# Designing a nanobody against a transposase IS200-like protein

The target is a transposase IS200-like domain-containing protein from the Bacteroidota/Chlorobiota group.

Target sequence: MPDINFDYHPQFFTATILNWQKLLIEDDFKDIIIDSLLYLKKEGSIVIYAFVIMPNHLHLIWQIQDGYKRGSIQLRFLKYTAQKMKFRLIDTQDTRLNKFKVNSTDREYQFWERNSLSVDLWTPTVLVQKLDYIHSNPLQDKWQLAELPEQYKYSSANFYETGIDSFGLLTHHSGN

Starting nanobody, numbered sequentially along the chain: EVQLVESGGGLVQAGGSLRLSCVASGITISFDQLAWYRQPPGNERDWVATIALDATKYADSVKGRFTVSRDNAKNTLYLQMNSLEPEDTATYYCWDLDQEIWGQGTLVTVSS

Here is the predicted structure of the unmutated complex.
């Protein structure tokens, strides 16, 4: 194990919408995710190497910065995005809100599956594998959201292909 | 041609143990994020455990009783279930997050 401080190693993070609902199919909801990532980046708590936002889930390759804890950052991200998705559905009187109502003592609604996990990427080989996986998600037969990885707007693929970072989120994993 | 096949389910008395297996074919699972889910009779599918590389995470209801593991040489995901309770009765599914495929499920029944 090359690094004893797991909070500061690059991590692969996946979050899934409750019951795999396709809430993120609309760009307004994907933009909630983008806005939360931009906030954390501006705060200096994360560096983001890669992402993809799919209709029902997202993947990140990110690195928690010194002075912050992975669990705290993940919790803040999930809570903030859930609150914004809830308010968006309320504000538009969207009946999909009912799909997220839960029987819980501490909350009325839940937007994320509890299965989220951050996984340390110990080697460049594993990091590149996950990068390639993330960028190919929109091309999967069941999604077919793009013909080439760089054509999908809500993905870091175009940054790695052309250097263009449309959302201002990204840092190259190699430091270049 | 890519598939996951669960096995090891059955009838067990409360307090007992079972080991579930999920054998993958058509893919190598060494770097995939894998999970166990369960569907109690008449209910929605609930998350149980996730494994990715060397990290694991468990639902609160099974923490300390269940252990997820993987044998890369056998291309197999495992769920060791100890101290089983009647509430653990469900069809258990493996899920490969990277391939986005489910197994067929294996039924576990825990009798009091």
């Amino acid at each position: 194990m090359p690094d004893i401080n797991f909070d500061y190693h690059p991590q692969f993070f996946t979050a899934t919408i409750l019951n795999w609902q396709k809430l993120l199919i609309e760009d307004d909801f994907k933009d909630i995710i983008i806005d939360s990532l931009l906030y954390l980046k501006k705060e200096g708590s994360i560096v983001i190497y890669a992402f993809v936002i799919m209709p029902n889930h997202l993947h990140l390759i990110w690195q928690i910065q010194d002075g912050y804890k992975r669990g705290s950052i993940q919790l803040r991200f999930l809570k903030y995005t859930a609150q914004k998705m809830k308010f968006r559905l309320i504000d538009t009187q969207d009946t999909r809100l009912n799909k997220f109502k839960v029987n819980s003592t501490d909350r009325e609604y839940q937007f994320w599956e509890r299965n989220s996990l951050s996984v340390d990427l110990w080697t460049p080989t594993v990091l590149v594998q996950k990068l390639d996986y993330i960028h190919s998600n929109p091309l999967q037969d069941k999604w077919q959201l793009a013909e080439l990885p760089e054509q999908y707007k809500y993905s870091s693929a175009n940054f790695y292909e052309t250097g263009i970072d449309s959302f201002g989120l990204l840092t190259h994993h190699s430091g270049n | 041609e890519v598939q996951l096949v669960e096995s090891g389910g059955g009838l067990v008395q409360a307090g007992g143990s079972l080991r579930l297996s999920c054998v993958a074919s058509g893919i190598t699972i060494s770097f995939d994020q894998l999970a166990w889910y369960r569907q109690p009779p008449g209910n929605e599918r609930d998350w149980v455990a996730t494994i990715a590389l060397d990290a694991t995470k468990y639902a609160d209801s099974v923490k300390g009783r269940f252990t997820v593991s993987r044998d890369n040489a056998k291309n197999t995901l495992y769920l060791q279930m100890n101290s089983l309770e009647p509430e653990d009765t469900a069809t258990y599914y493996c899920w490969d997050l990277d391939q986005e495929i489910w197994g067929q499920g294996t039924l576990v029944t825990v009798s009091s």

All structures and binding effects described here are computed, and however plausible, none has been measured.

## Leu53Ala

Shortening the binder's CDR2 residue Leu53 to alanine ranks worse than the starting design, our first baseline. Neither molecule can be placed reliably on the target, so contacts cannot explain the difference.

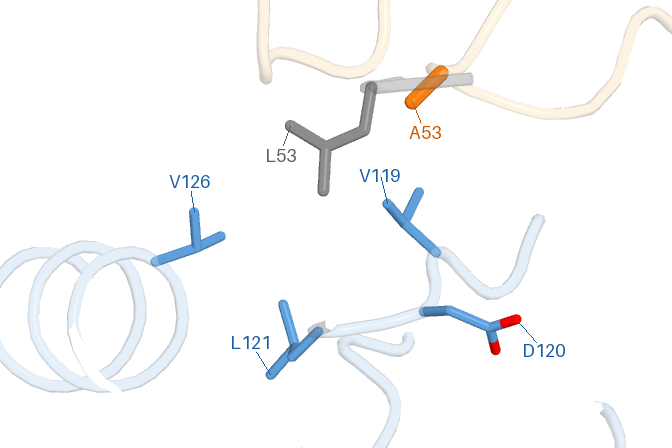
Leu53Ala near target Val119, Leu121 and Val126, with the old side chain gray, the new one orange and target residues blue. Only one of the repeated predictions is pictured each time, with dashes for its possible hydrogen bonds; the discussion ignores those that don't recur across predictions.

## Leu53Ile and Asp54Glu

These two CDR2 replacements together underperform in silico. One moves a branch point and the other lengthens an acid, but the binding mode remains uncertain and offers no explanation.

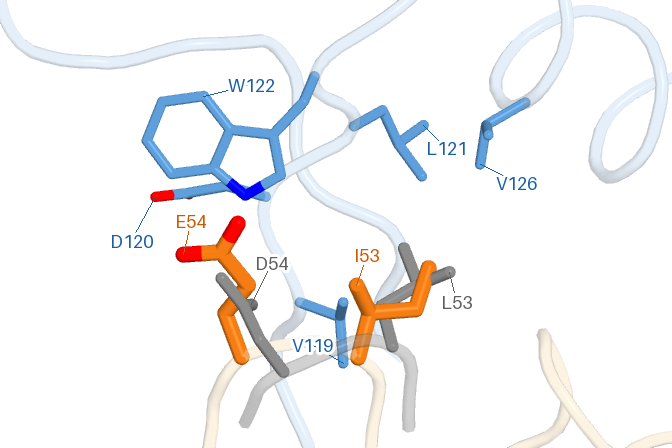
Leu53Ile and Asp54Glu near target Val119, Trp122 and Val126.

## Phe31Leu, Asp32Glu and Gln99Lys

Two replacements in CDR1 and one in CDR3 are jointly predicted to be helpful, and the variant becomes the baseline. A definite binding mode now emerges. The backbone of binder Leu31 hydrogen-bonds to target Lys130, while Glu32 lies against target Tyr133 and hydrogen-bonds to it. Binder Lys99 only grazes target Tyr133, Gln140 and Lys142. Glutamate's extra reach may matter, but the credit belongs to the trio.

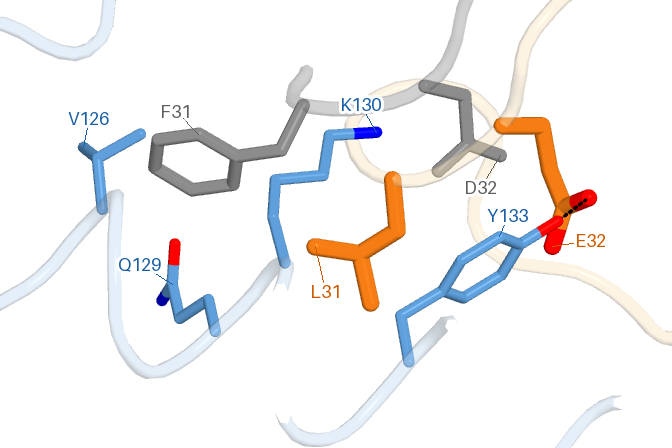
Phe31Leu and Asp32Glu beside target Gln129, Lys130 and Tyr133.

## Leu31Asp, Asp98Asn and Glu100Trp

This variant, altered in CDR1 and CDR3, ranks far worse and has no dependable placement. In the baseline, binder Asp98 hydrogen-bonds to target His57, His59 and Tyr133, and Glu100 makes a hydrogen bond to target Asn56 and a salt bridge with Lys142. Removing both CDR3 charges plausibly undermines this network, although the new acid at 31 could also contribute.

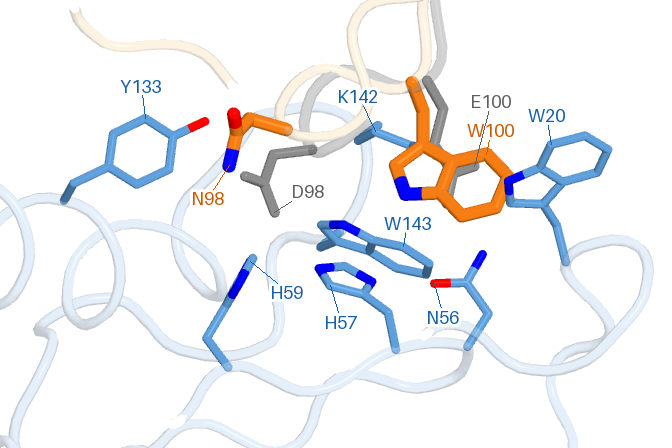
Glu100Trp and Asp98Asn laid onto the earlier pose, near target Asn56, His57, His59 and Lys142.

## Lys99Phe

By the score, phenylalanine at this CDR3 position is greatly inferior. The model no longer settles on a binding mode. Since binder Lys99 merely brushes target Tyr133, Gln140 and Lys142, its contacts do not account for so large an effect.

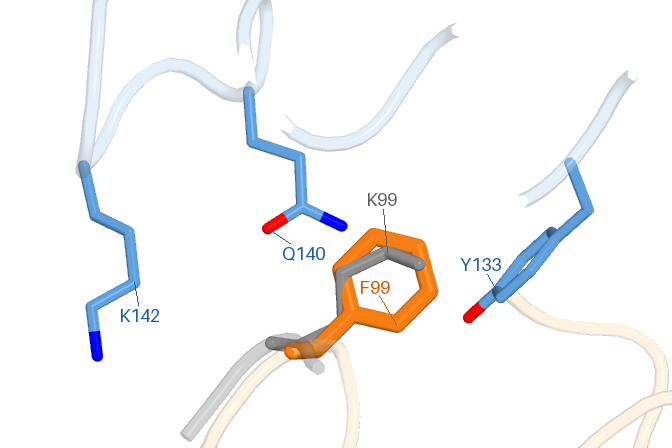
Lys99Phe beside target Tyr133, Gln140 and Lys142.

## Leu31Met, Thr56Val and Asp98Tyr

With one replacement in each CDR, the variant underperforms in silico. Binder Met31 keeps the backbone bond to target Lys130 and leans on Gln129, while Val56 gives up a faint contact with target Leu117. Binder Tyr98 hydrogen-bonds to the backbone of target Tyr133 and Asn137 but loses aspartate's bonds to His57 and His59. The new contacts may be poor compensation for that histidine pair.

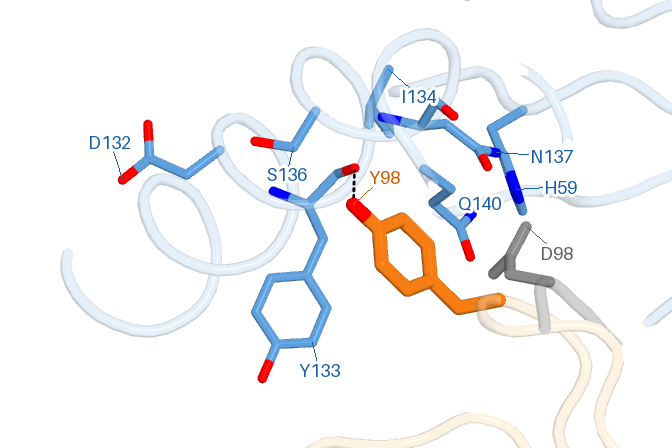
Asp98Tyr among target His59, Tyr133, Asn137 and Gln140.

## Ala52Val

This CDR2 replacement ranks far better and gives us a new baseline. Alanine scarcely reaches target Leu117 and Val119, whereas valine nestles against both and against Phe12. Its two extra methyl groups probably fill a gap over these hydrophobic strand residues. Elsewhere, binder Leu31 gains packing against target Gln129 and Lys130, and Asp98 gains a hydrogen bond to Asn137, suggesting that the whole nanobody sits more snugly.

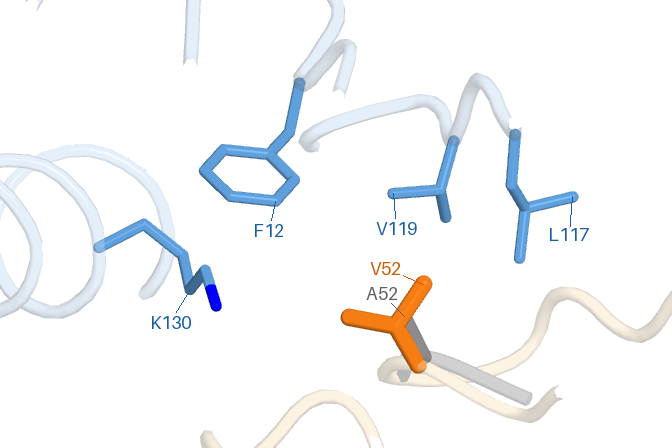
Ala52Val against target Phe12, Leu117 and Val119.

## Glu32Asp, Val52Tyr and Asp98Ile

These replacements, spanning all three CDRs, are predicted to be very harmful. No clear binding mode survives, and each is a suspect. Binder Asp32 may be too short to reach target Tyr133, and Tyr52 may overfill the space beside Phe12. The hydrocarbon side chain of Ile98 cannot hydrogen-bond to the target histidines.

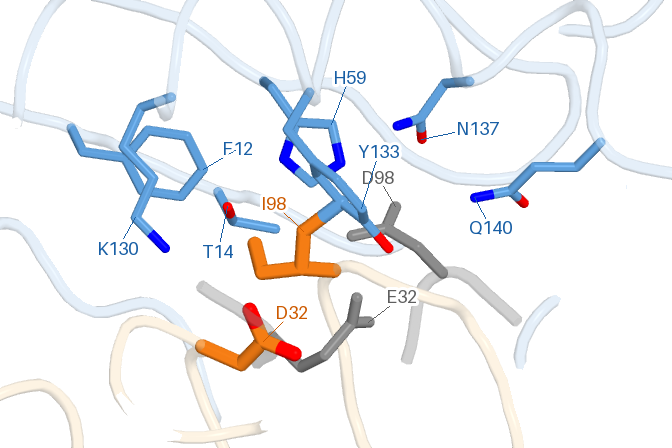
Asp98Ile and Glu32Asp near target His59, Lys130, Tyr133 and Asn137.

## Leu31Asp, Lys57Thr and Trp95Val

The variant, again altered in every CDR, is far inferior by the score. Binder Asp31 trades leucine's packing on target Gln129, Lys130 and Tyr133 for a hydrogen bond to Gln129, while keeping its backbone bond. Thr57 loses lysine's bonds to the backbone of target Arg114 and Ser116, and Val95 still meets target Trp20, though with a smaller side chain. Binder Glu32 also leaves Tyr133. New hydrogen bonds from binder Gln33 and Tyr37 apparently cannot offset these losses.

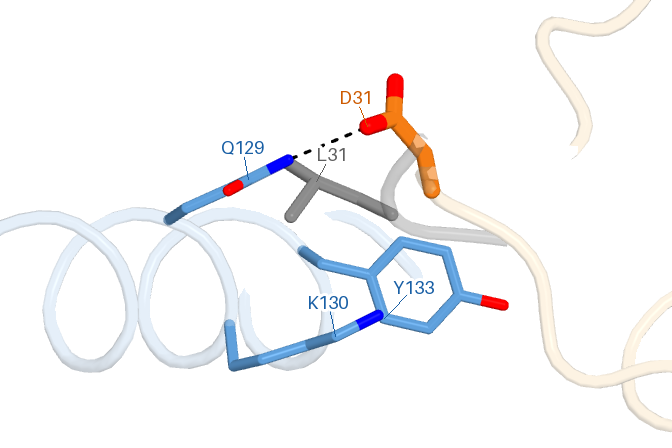
Leu31Asp beside target Gln129, Lys130 and Tyr133.

## Gln33Arg and Leu97His

Pairing these CDR1 and CDR3 replacements ranks far worse, leaving the nanobody's position unresolved. In the baseline, binder Gln33 hydrogen-bonds to target Thr14, and Leu97 rests on Thr14 and His57. A long cation and a polar ring may fit poorly over these strands, but their effects cannot be separated.

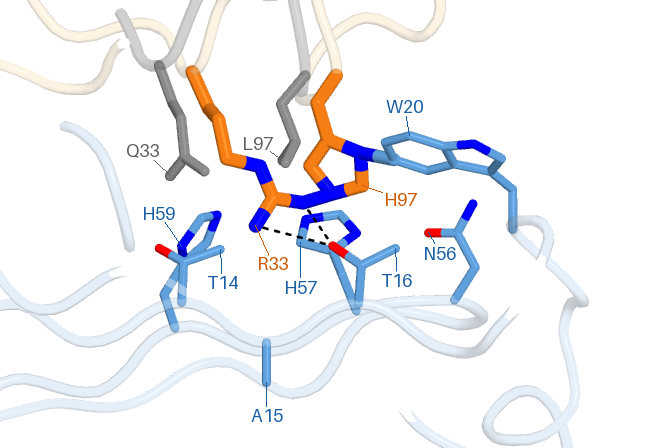
Leu97His and Gln33Arg near target Thr14, His57 and His59.

## Leu31Tyr

Tyrosine at this CDR1 position underperforms badly in silico, and a reliable binding mode is lost. Binder Leu31 tucks against Gln129, Lys130 and Tyr133 on a target helix. A large, rigid ring probably cannot reproduce that fit.

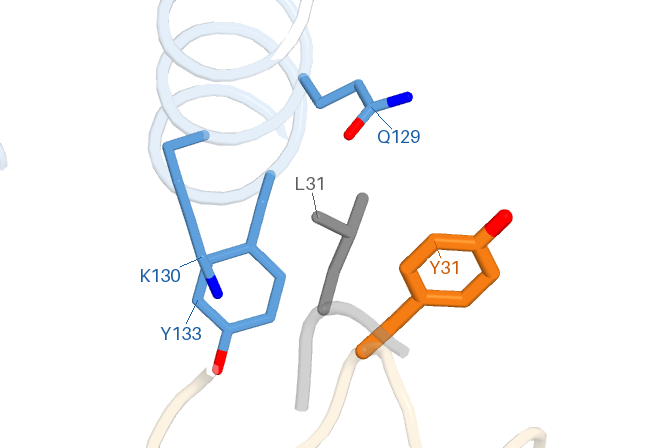
Leu31Tyr beside target Gln129, Lys130 and Tyr133.

## Leu53Lys and Ala55Gly

The prediction for this CDR2 pair is strongly harmful, with no trustworthy placement. Binder Leu53 normally contacts target Val119, Val126 and Lys130, so lysine would bring a positive charge up against two valines and another lysine. Glycine at 55 removes a methyl group that lies on target Leu117 and Val119.

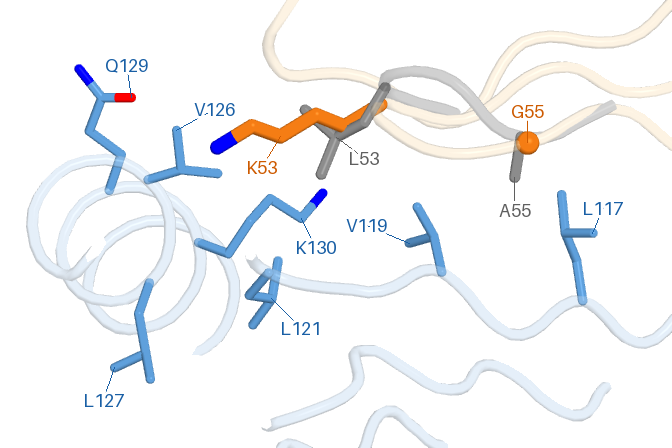
Leu53Lys and Ala55Gly laid onto the earlier pose, near target Leu117, Val119, Val126 and Lys130.

## Ser30Thr and Ala55Gly

This combination of CDR1 and CDR2 replacements outperforms the baseline in silico and takes its place. Neither serine nor threonine at binder position 30 holds a steady target contact, and Gly55 touches target Leu117 and Val119 more lightly than alanine does. The contacts therefore leave the gain unexplained. Glycine's acceptability here does point to Lys53 as the likelier problem in the preceding variant.

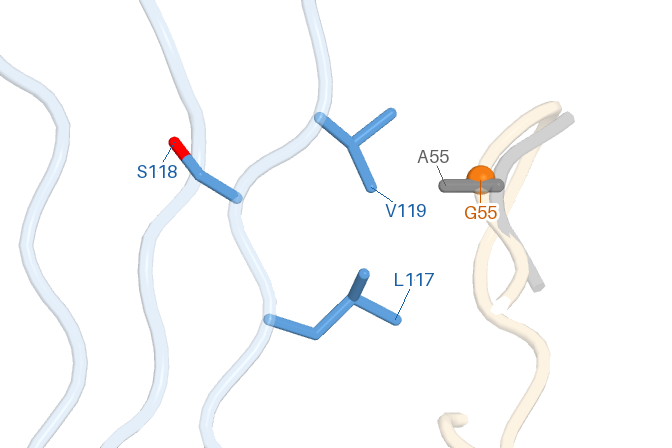
Ala55Gly beside target Leu117, Ser118 and Val119.

## Leu31Asp

On its own, this CDR1 replacement ranks far worse. The binding mode becomes uncertain, and this time no companion replacement shares the blame. Although target Lys130 is nearby, a short acid seems a poor substitute for leucine's nonpolar contact with the helix.

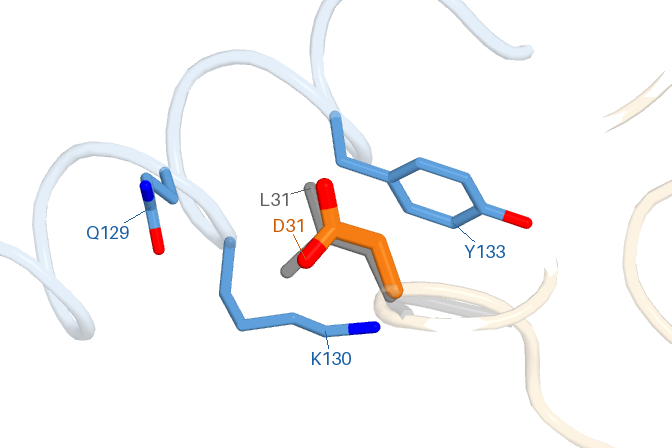
Leu31Asp laid onto the earlier pose, beside target Gln129, Lys130 and Tyr133.

## Glu32Asp, Thr50Lys and Glu100Lys

One replacement in each CDR yields a variant that is much inferior by the score. It cannot be placed with confidence. Binder Lys100 would turn the salt bridge with target Lys142 into a meeting of like charges, Lys50 would put a charge by target Leu117, and Asp32 shortens the reach toward Tyr133. Any of these could contribute.

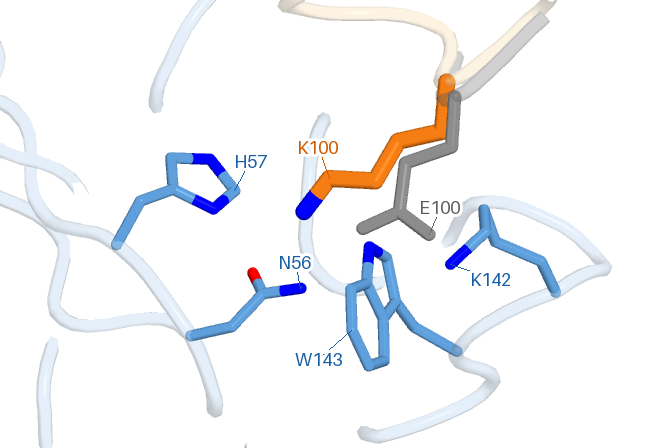
Glu100Lys laid onto the earlier pose, near target Asn56, Lys142 and Trp143.

## Leu31Phe, Asp54His and Thr56Ser

Restoring phenylalanine in CDR1 alongside two CDR2 replacements is predicted to be highly harmful. The nanobody shifts on the target. Binder Phe31 keeps the backbone bond but packs against target Val126 instead of leucine's three partners. His54 settles on target Trp122, and Ser56, like threonine, only skims Leu117. Binder Glu32 abandons Tyr133 for a salt bridge with Lys130. As with tyrosine, a ring at 31 may not suit the baseline arrangement.

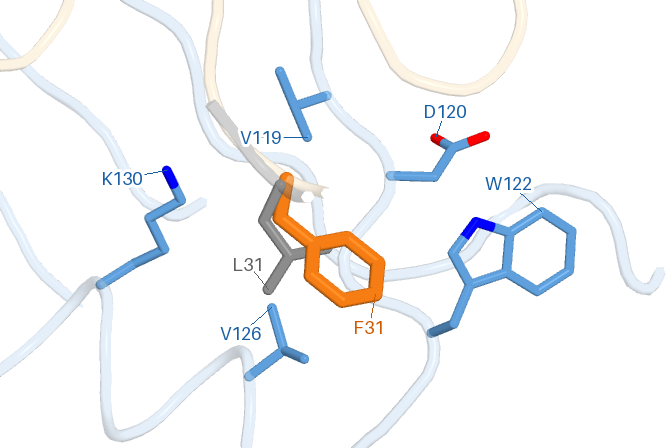
Leu31Phe, with the old binder laid onto the new pose, near target Trp122, Val126 and Lys130.

## Leu31His and Asp98Lys

In silico, this CDR1 and CDR3 pair underperforms severely and lacks a clear binding mode. Binder His31 brings a polar ring to leucine's place on the helix. Lys98 substitutes a long, positive hydrogen-bond donor for the compact acceptor that engages target His57, His59, Tyr133 and Asn137.

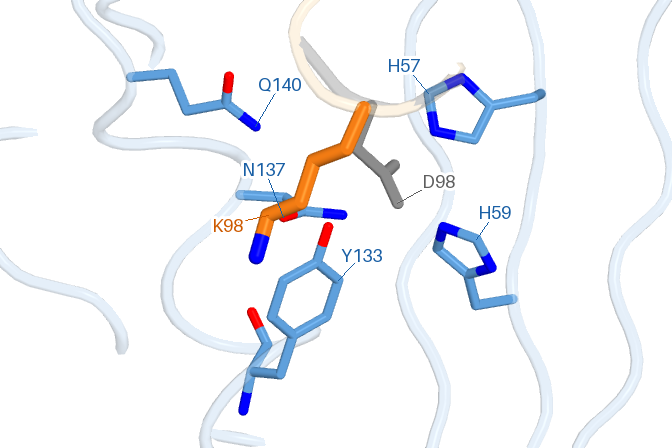
Asp98Lys laid onto the earlier pose, among target His57, His59, Tyr133 and Asn137.

## Leu31Gln

Glutamine at this CDR1 position ranks far worse, and its binding mode is unresolved. It is uncharged and close to leucine in size, so the contact with target Gln129, Lys130 and Tyr133 seems to depend on nonpolar character and shape as well as bulk.

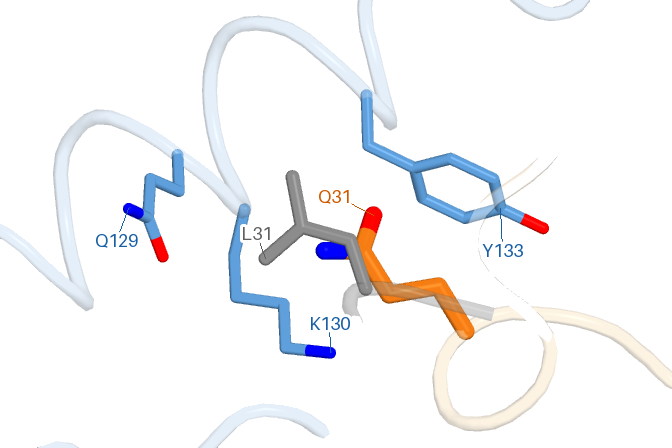
Leu31Gln beside target Gln129, Lys130 and Tyr133.

## What this target wants from a binder

The best design carries Ser30Thr, Phe31Leu, Asp32Glu, Ala52Val, Ala55Gly and Gln99Lys. It ranks far better than the start and has a confidently predicted interface.

Final sequence: EVQLVESGGGLVQAGGSLRLSCVASGITITLEQLAWYRQPPGNERDWVATIVLDGTKYADSVKGRFTVSRDNAKNTLYLQMNSLEPEDTATYYCWDLDKEIWGQGTLVTVSS

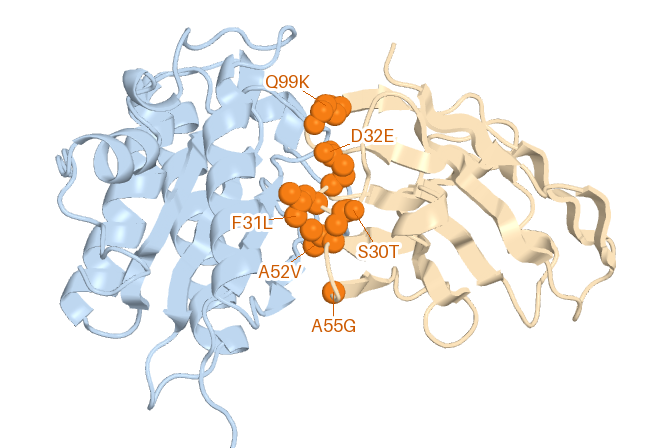
The final complex, with the target pale blue, the binder pale orange and side chains that differ from the start as orange spheres.

The predictions favor moderately sized aliphatic side chains at two sites: binder Leu31 against the target helix, and Val52 over target Phe12, Leu117 and Val119. Single replacements support both choices. Binder Leu53 extends this nonpolar surface to target Val126.

The favored polar contacts are binder Glu32 with target Tyr133, Gln33 with Thr14, Lys57 with the backbone of Arg114 and Ser116, Asp98 with His57, His59, Tyr133 and Asn137, and Glu100 with Asn56 and Lys142. Binder Leu97 covers target Thr14 and His57, while Trp95 and framework residues Tyr37 and Trp102 gather around target Trp20. Evidence for these positions is weaker, since they change only in combinations or not at all.

The predictions argue against aromatic or polar residues at binder position 31 and against phenylalanine at 99. More tentatively, they discourage a bulky ring at 52, a positive charge at 50 or 53, and any loss of the acids at 98 and 100.